Engineer: The target is a DUF86 domain-containing protein from Candidatus Marsarchaeota group 2.

Target sequence: MSEEEFWSCYSEIEEAAHSSFEEFASSDKLLDKALEGIRGCLRVTEGEAKRLAERMGLDVNGNIIELSWVLAKARVISPKLLDDLEDVYAISQKGADRLTVYSALIRSMEVIEALWSSVRSQLNEPTHR

Starting minibinder sequence: MSEKKRKHRVKLAAKVLRRLAHKGGTAEQVADIARKNGEAMRIVLESFDTPEELHEYVKNMPD

Here is the predicted structure of the unmutated complex.
């Protein structure tokens, strides 16, 4: 369920990235699809990140940014992701001009998938004492 | 990430940069966008010695 939902949201971002800039700039539907895709991926990943943080006895309060800092300190994810994630999160919450959104679609896919994969990989690992 | 998926993203990144160049993005603007927008775009940018070479390449690549 969460994995299927994640990839469904991810495909909305990818579909937007396949459009021409002319199509993207002139279509509120494509812009909304891209932003909703980013929001959906982040929401599903946040849920999984909370599950992982709880299992590890870490702080589970906060949004995906705060959780990602917690997980980076715990060496679950690379801290290199954090600057890109903050930019992508800001785009998802506040929007941006169409050139900025379009230019960031591939970066959004990269950082979102890297975060998702790191969290899922850790959730699937056996717990050691 | 698989090598196949990475190659696909690099090709998509080049097409996005091509579309920005065709919309009137200058060599410096396209290079700046590539620097800021992820690994796949940086791979494309780093394949060229100068922003002008990148710009010429992506403008002339097939869609």
């Amino acid at each position: 369920m969460s994995e299927e939902e994640f990839w469904s949201c991810y495909s909305e971002i990818e579909e937007a990235a396949h459009s021409s800039f002319e199509e993207f700039a002139s279509s509120d539907k494509l812009l909304d699809k891209a932003l909703e895709g980013i929001r959906g991926c982040l929401r599903v990943t946040e849920g999984e990140a909370k599950r992982l943080a709880e299992r590890m006895g870490l702080d589970v309060n906060g949004n995906i940014i705060e959780l990602s800092w917690v997980l980076a300190k715990a060496r679950v994810i690379s801290p290199k992701l954090l600057d890109d994630l903050e930019d992508v999160y800001a785009i998802s919450q506040k929007g941006a001009d169409r050139l900025t959104v379009y230019s960031a679609l591939i970066r959004s896919m990269e950082v979102i998938e890297a975060l998702w994969s790191s969290v899922r990989s850790q959730l699937n690992e056996p717990t050691h004492r | 990430m698989s090598e196949k998926k990475r190659k696909h993203r690099v090709k998509l990144a080049a097409k996005v940069l091509r579309r920005l160049a065709h919309k009137g993005g200058t060599a410096e603007q396209v290079a700046d966008i590539a620097r800021k927008n992820g690994e796949a775009m940086r791979i494309v940018l780093e394949s060229f010695d100068t922003p002008e070479e990148l710009h010429e390449y992506v403008k002339n690549m097939p869609d």

Analyst: All structures and effects here are computed predictions, and none has been confirmed by experiment.

Engineer: What does I33->Y do in the binder's second helix, where isoleucine only grazes target S103?

Analyst: The predicted effect is negative, so the starting design stays. The mutant has no reliable placement on the target, which leaves its contacts unknown. Tyrosine may be too bulky for the space that isoleucine fills.

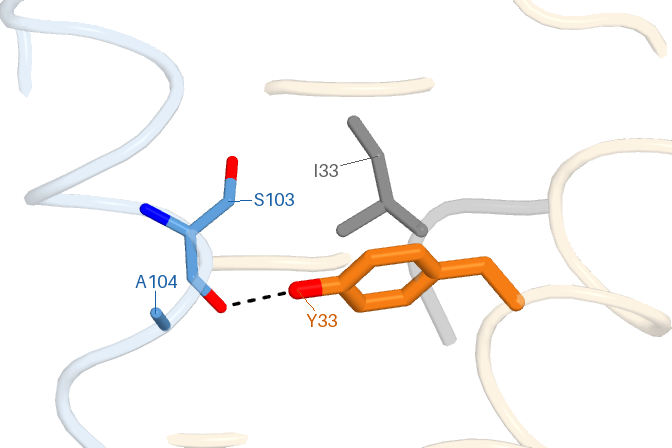
Binder swap I33->Y near target S103 and A104, with the old side chain gray, the new one orange and target residues blue. These views use one predicted model apiece and draw its polar contacts as dashes; only those that persist from model to model count as bonds in the text.

Engineer: Binder L12, in the first helix, rests against target A17, H18 and I106. How does L12->S fare?

Analyst: It has a negative predicted effect, and leucine is kept. The binding pose becomes uncertain. A small, polar serine probably cannot replace the nonpolar surface that leucine lays across this patch.

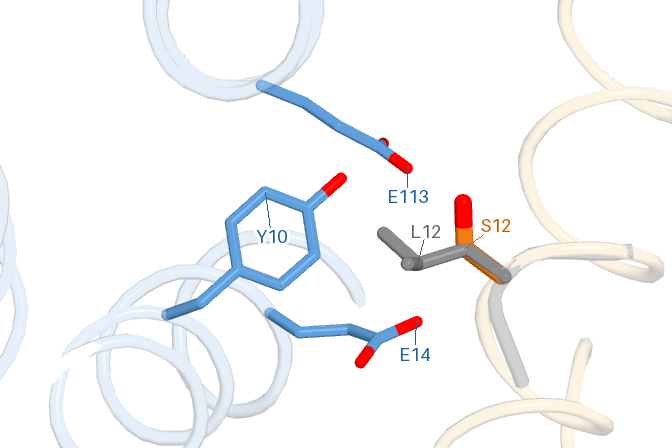
Binder swap L12->S, with the old binder overlaid on the new pose beside target Y10, E14 and E113.

Engineer: And M41->L in the binder's third helix? Methionine makes only light contact with target S103 and I106.

Analyst: Here too the predicted effect is negative, and no dependable pose emerges. Both side chains are hydrophobic, so shape may be the issue: branched leucine might not fit where flexible methionine does.

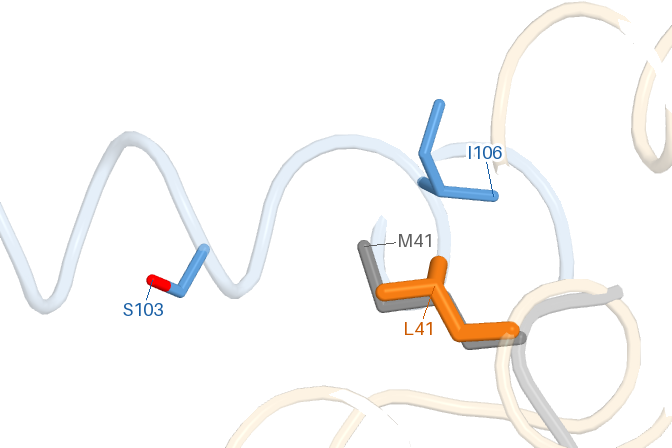
Binder swap M41->L beside target S103 and I106.

Engineer: Binder loop residue N37 lies against target S103 and hydrogen-bonds to target R107. What about N37->T?

Analyst: The prediction is for a negative effect, with the mutant's position on the target unresolved. Threonine is also polar, but its hydroxyl sits closer to the backbone and may not reproduce the amide's bond to target R107.

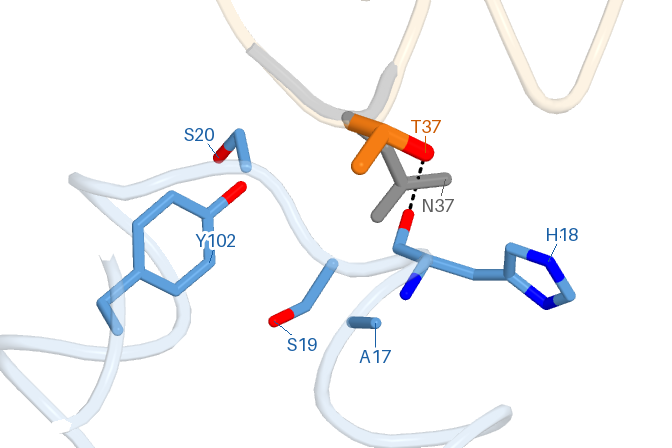
Binder swap N37->T, with the old binder overlaid on the new pose near target A17, H18, S19, S20 and Y102.

Engineer: Next to it, binder G38 just brushes target R107 and E110. What comes of G38->K?

Analyst: A negative predicted effect, so the start remains the best design so far. There is no trustworthy pose to read contacts from. The loop may need glycine's backbone freedom, or may lack room for a side chain.

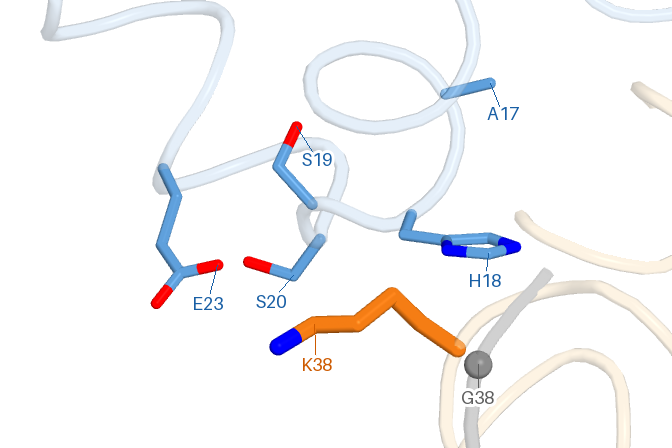
Binder swap G38->K, with the old binder overlaid on the new pose near target A17, H18, S19, S20 and E23.

Engineer: In the binder's first helix, R19 hydrogen-bonds to target Y102 and to the backbone of target A17 and S19. How does R19->N compare?

Analyst: Its predicted effect is positive, making this the best design so far. Asparagine gives up the bond to target A17, keeps those to S19 and Y102, and settles against S20 and Y102. Binder L20 also gains contact with target F21. The shorter side chain probably lets the helix fit more snugly beside this target loop while still supplying hydrogen bonds.

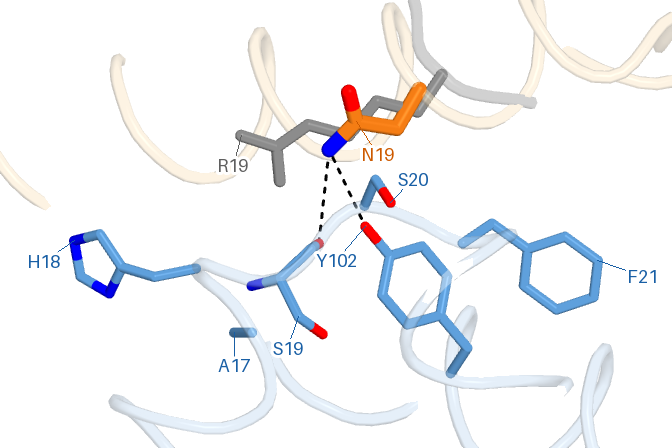
Binder swap R19->N among target A17, H18, S19, S20, F21 and Y102.

Engineer: Binder K5, early in that helix, leans on target E113 and forms a salt bridge with it. What happens with K5->R?

Analyst: The swap is carried forward, since its predicted effect is positive. Arginine retains the contact and salt bridge with target E113 and also reaches target W7. Elsewhere, binder R9 picks up target M109, and binder E39 comes near the like charge of target E110. The gain plausibly comes from arginine's broad, flat tip, which can lie against an aromatic ring while still pairing with an acid.

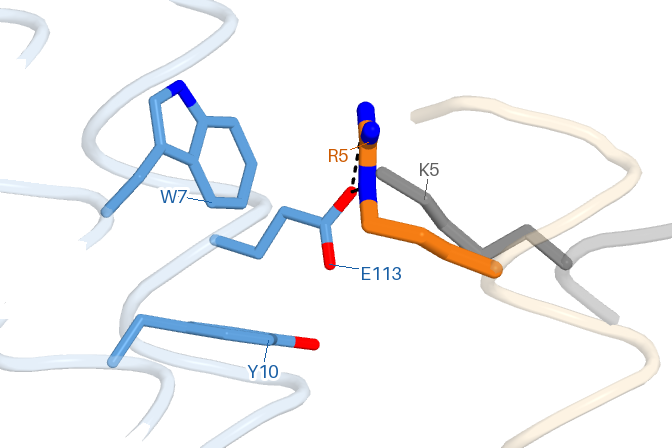
Binder swap K5->R with target W7, Y10 and E113.

Engineer: Its neighbor, binder R6, has no consistent contact with the target. What does R6->M give?

Analyst: A large negative predicted effect, so arginine stays. Methionine has no lasting target contact either. Binder R9 loses target M109, and binder E39 is no longer close to target E110, but these shifts hardly explain so large a drop. Arginine may help support the binder's own structure.

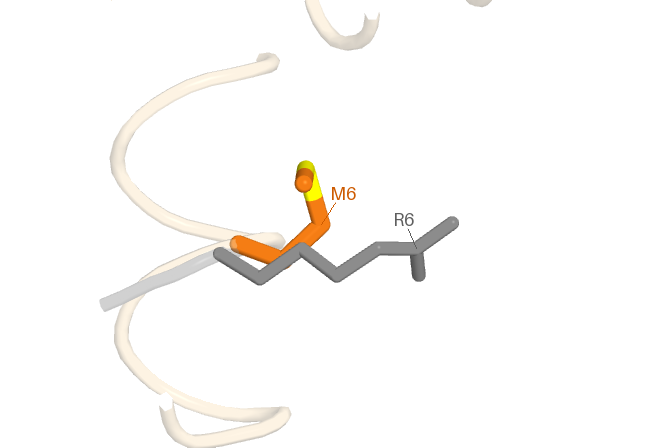
Binder swap R6->M, with no target residue near enough to be drawn.

Engineer: Binder E39, in the third helix, hydrogen-bonds through its backbone to target E110, with their negative charges close together. How about E39->R?

Analyst: The effect is predicted to be negative, and glutamate is retained. Arginine preserves the backbone bond and removes the like-charge pairing, while binder A13 gains contact with target I106. Those changes look favorable, so the contacts do not account for the result.

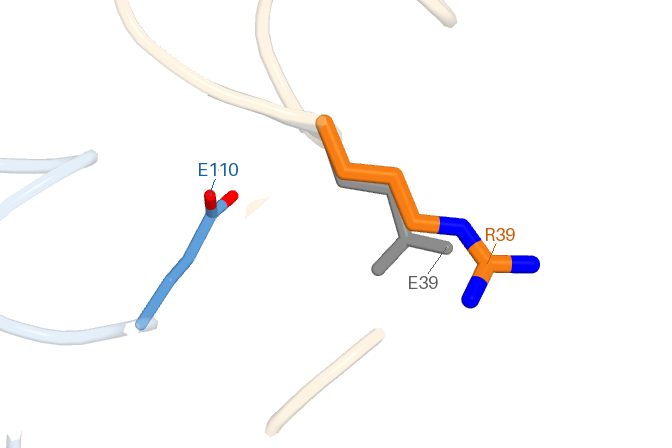
Binder swap E39->R beside target E110.

Engineer: Binder V16 sits in the first helix against target Y102 and I106. Where does V16->N land?

Analyst: Far below the best design so far: the predicted effect is strongly negative. Asparagine still touches both target residues, so the likely problem is chemistry. A polar amide pressed against a ring and an aliphatic side chain gives up water without gaining hydrogen bonds in return.

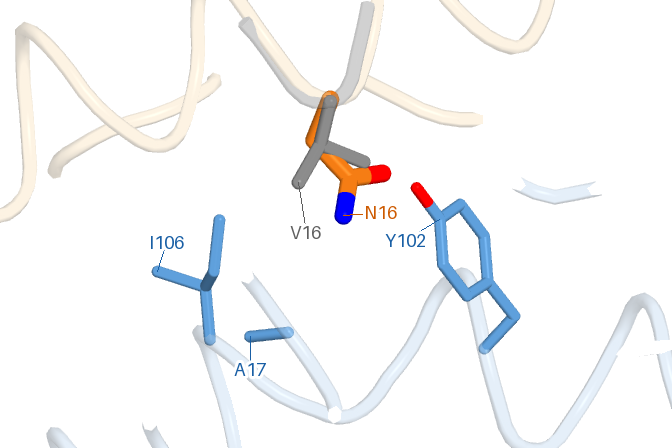
Binder swap V16->N with target A17, Y102 and I106.

Engineer: Binder R5 now contacts target W7 and E113, with a salt bridge to the latter. What does R5->H change?

Analyst: The predicted effect is negative by a wide margin, so arginine remains. Histidine touches the same residues, but a hydrogen bond replaces the salt bridge to target E113. Histidine is shorter and mostly neutral, whereas lysine and arginine both form the bridge, which suggests that this position needs a positive charge with reach.

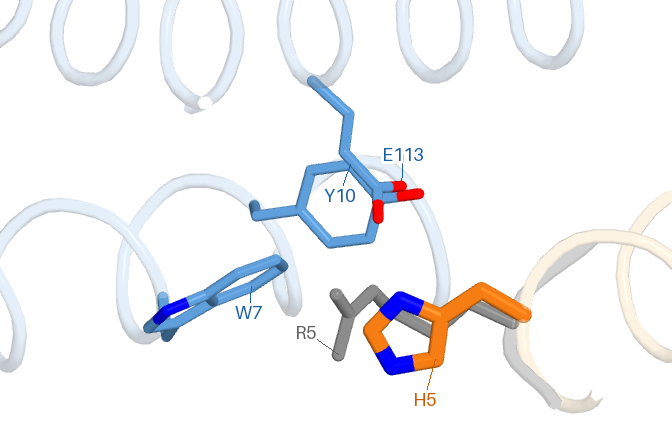
Binder swap R5->H with target W7, Y10 and E113.

Engineer: Back in the loop, binder N37 still touches target S103 and bonds to target R107. How does N37->S do?

Analyst: This mutant has a strongly negative predicted effect and cannot be placed on the target with confidence. Serine, like threonine, offers a short hydroxyl side chain, so asparagine's length and amide group may be what matters.

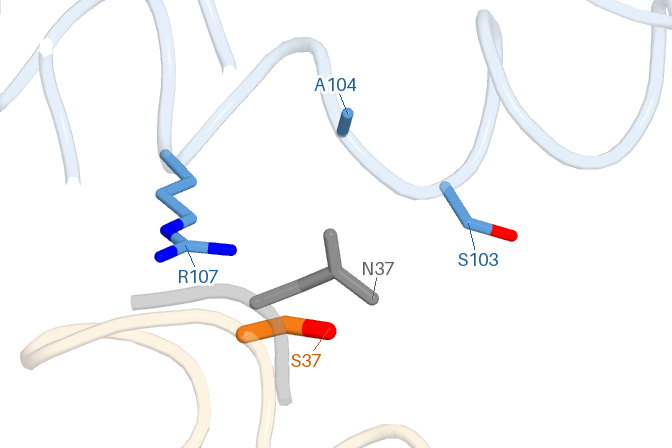
Binder swap N37->S near target S103, A104 and R107.

Engineer: What about G38->D, at the binder glycine that skims target R107 and E110?

Analyst: The predicted effect is large and negative, and glycine stays. Again the pose is unsettled. Since both lysine and aspartate do worse, crowding or strain in the loop seems a likelier cause than the sign of the charge.

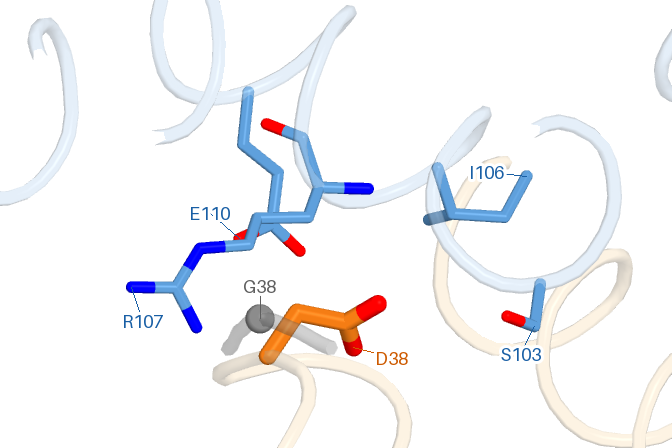
Binder swap G38->D near target S103, I106, R107 and E110.

Engineer: Binder G25, in the loop after the first helix, makes no regular contact with the target. What follows from G25->L?

Analyst: A positive predicted effect, and the mutant becomes the best design so far. Leucine reaches target L99. Pairing these nonpolar side chains probably buries extra surface and extends the interface to a spot glycine cannot cover.

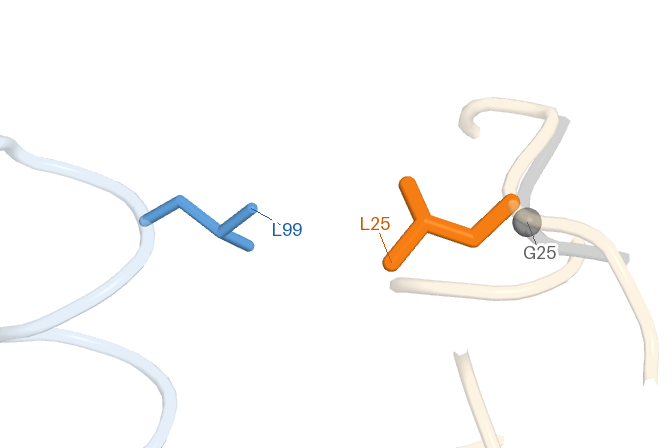
Binder swap G25->L beside target L99.

Engineer: Near the end of the binder's first helix, K23 lies against target F21. What is the result of K23->A?

Analyst: The predicted effect comes out positive, so alanine is carried forward. It maintains contact with target F21, and binder I33 now rests on target S103. Lysine forms a salt bridge with target E22 in the starting design, but that is already absent before this swap. A compact, helix-favoring residue may therefore serve better than a long, flexible one.

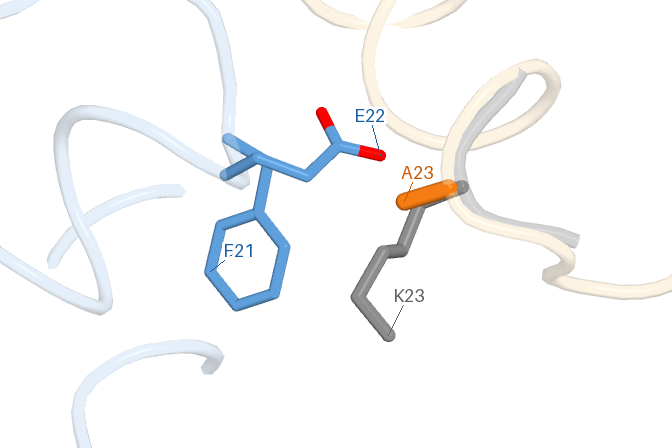
Binder swap K23->A with target F21 and E22.

Engineer: Binder R9, in the first helix, hydrogen-bonds to target Y10, lies along target I106, M109 and E110, and forms a salt bridge with target E113. What does R9->L do?

Analyst: The predicted effect is about neutral, and the best design so far keeps arginine. Leucine holds on to target M109 and E110 but loses the rest. Meanwhile binder M1 touches target E113, binder R5 hydrogen-bonds to target Y10, and binder N19 rests against target Y102. These new contacts may offset the losses.

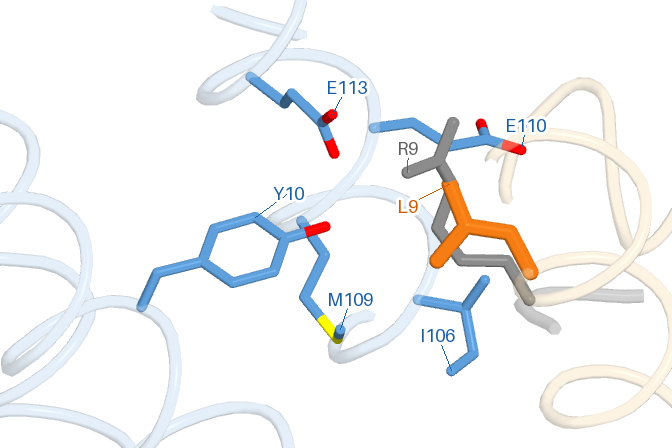
Binder swap R9->L among target Y10, I106, M109, E110 and E113.

Engineer: With binder A23 and L25 in place, how does N37->S behave? The loop asparagine still contacts target S103 and bonds to target R107.

Analyst: Its predicted effect is negative, though less severe than before, and asparagine is kept. Serine hydrogen-bonds to the backbone of target S103, but the bond to target R107 is gone, and binder L25 loses target L99. That fits the idea that a shorter side chain cannot anchor this loop as asparagine does.

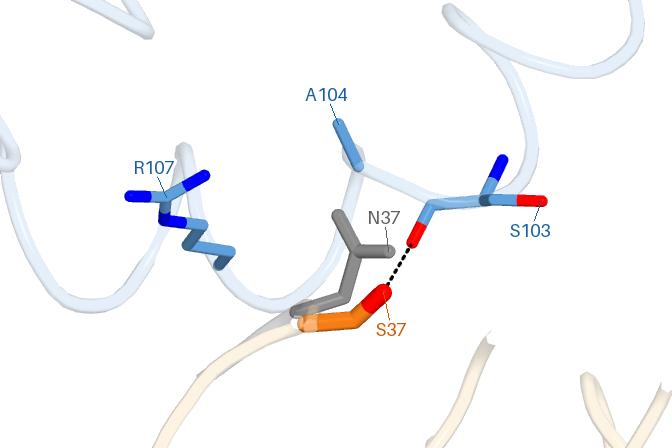
Binder swap N37->S beside target S103, A104 and R107.

Engineer: Binder H8, in the first helix, hydrogen-bonds to target E14. What about H8->Q?

Analyst: There is essentially no predicted change, so histidine stays. Glutamine finds no stable partner on the target, while binder R5 gains contact with target Y10. The bond to target E14 may contribute little, or the new contact may make up for it.

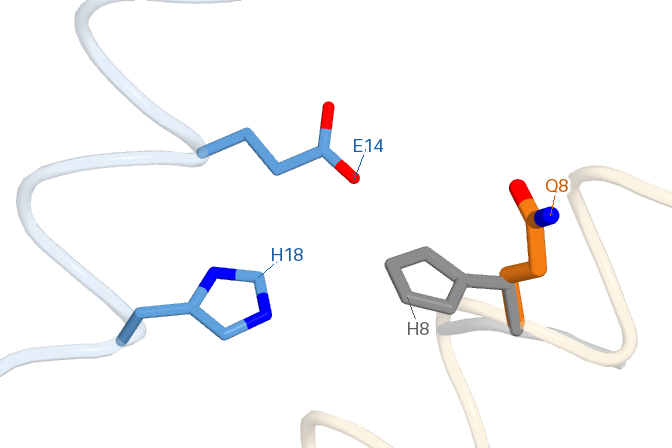
Binder swap H8->Q with target E14 and H18.

Engineer: Which design is best overall?

Analyst: The one carrying K5->R + R19->N + K23->A + G25->L. Against the start, the combined predicted effect is strongly positive, and the interface is modelled with confidence.

Final sequence: MSEKRRKHRVKLAAKVLRNLAHAGLTAEQVADIARKNGEAMRIVLESFDTPEELHEYVKNMPD

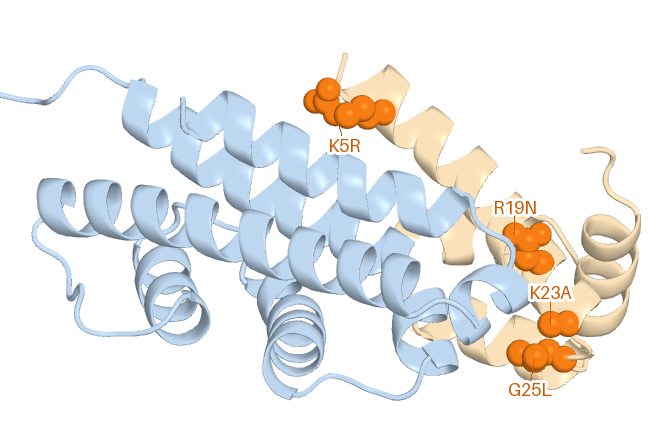
The whole final complex, with the target pale blue, the binder pale orange and the side chains that differ from the start as orange spheres.

Engineer: What does this target want from a binder?

Analyst: The predictions favor an interface carried mainly by the binder's first helix. Its nonpolar L12, V16 and L20 cover the patch formed by target A17, H18, F21, Y102 and I106. Binder position 5 prefers a long, positively charged side chain, with arginine meeting both target E113 and W7. Farther along the binder, the preference is for a compact amide at 19 to bond with target S19 and Y102, a small residue at 23 against target F21, and leucine at loop position 25 to reach target L99.

In the binder's other loop, the predictions favor asparagine at 37, bonded to target R107, and glycine at 38, just ahead of the backbone bonds from binder E39 and A40 to target E110. Binder positions 8 and 9 tolerate glutamine and leucine, respectively.

The binder swaps they disfavor are small polar residues at 12 or 16, histidine at 5, short hydroxyl side chains at 37, and either charge at 38. They also argue for keeping binder R6, I33, E39 and M41, where the replacements do worse for reasons the contacts leave unclear.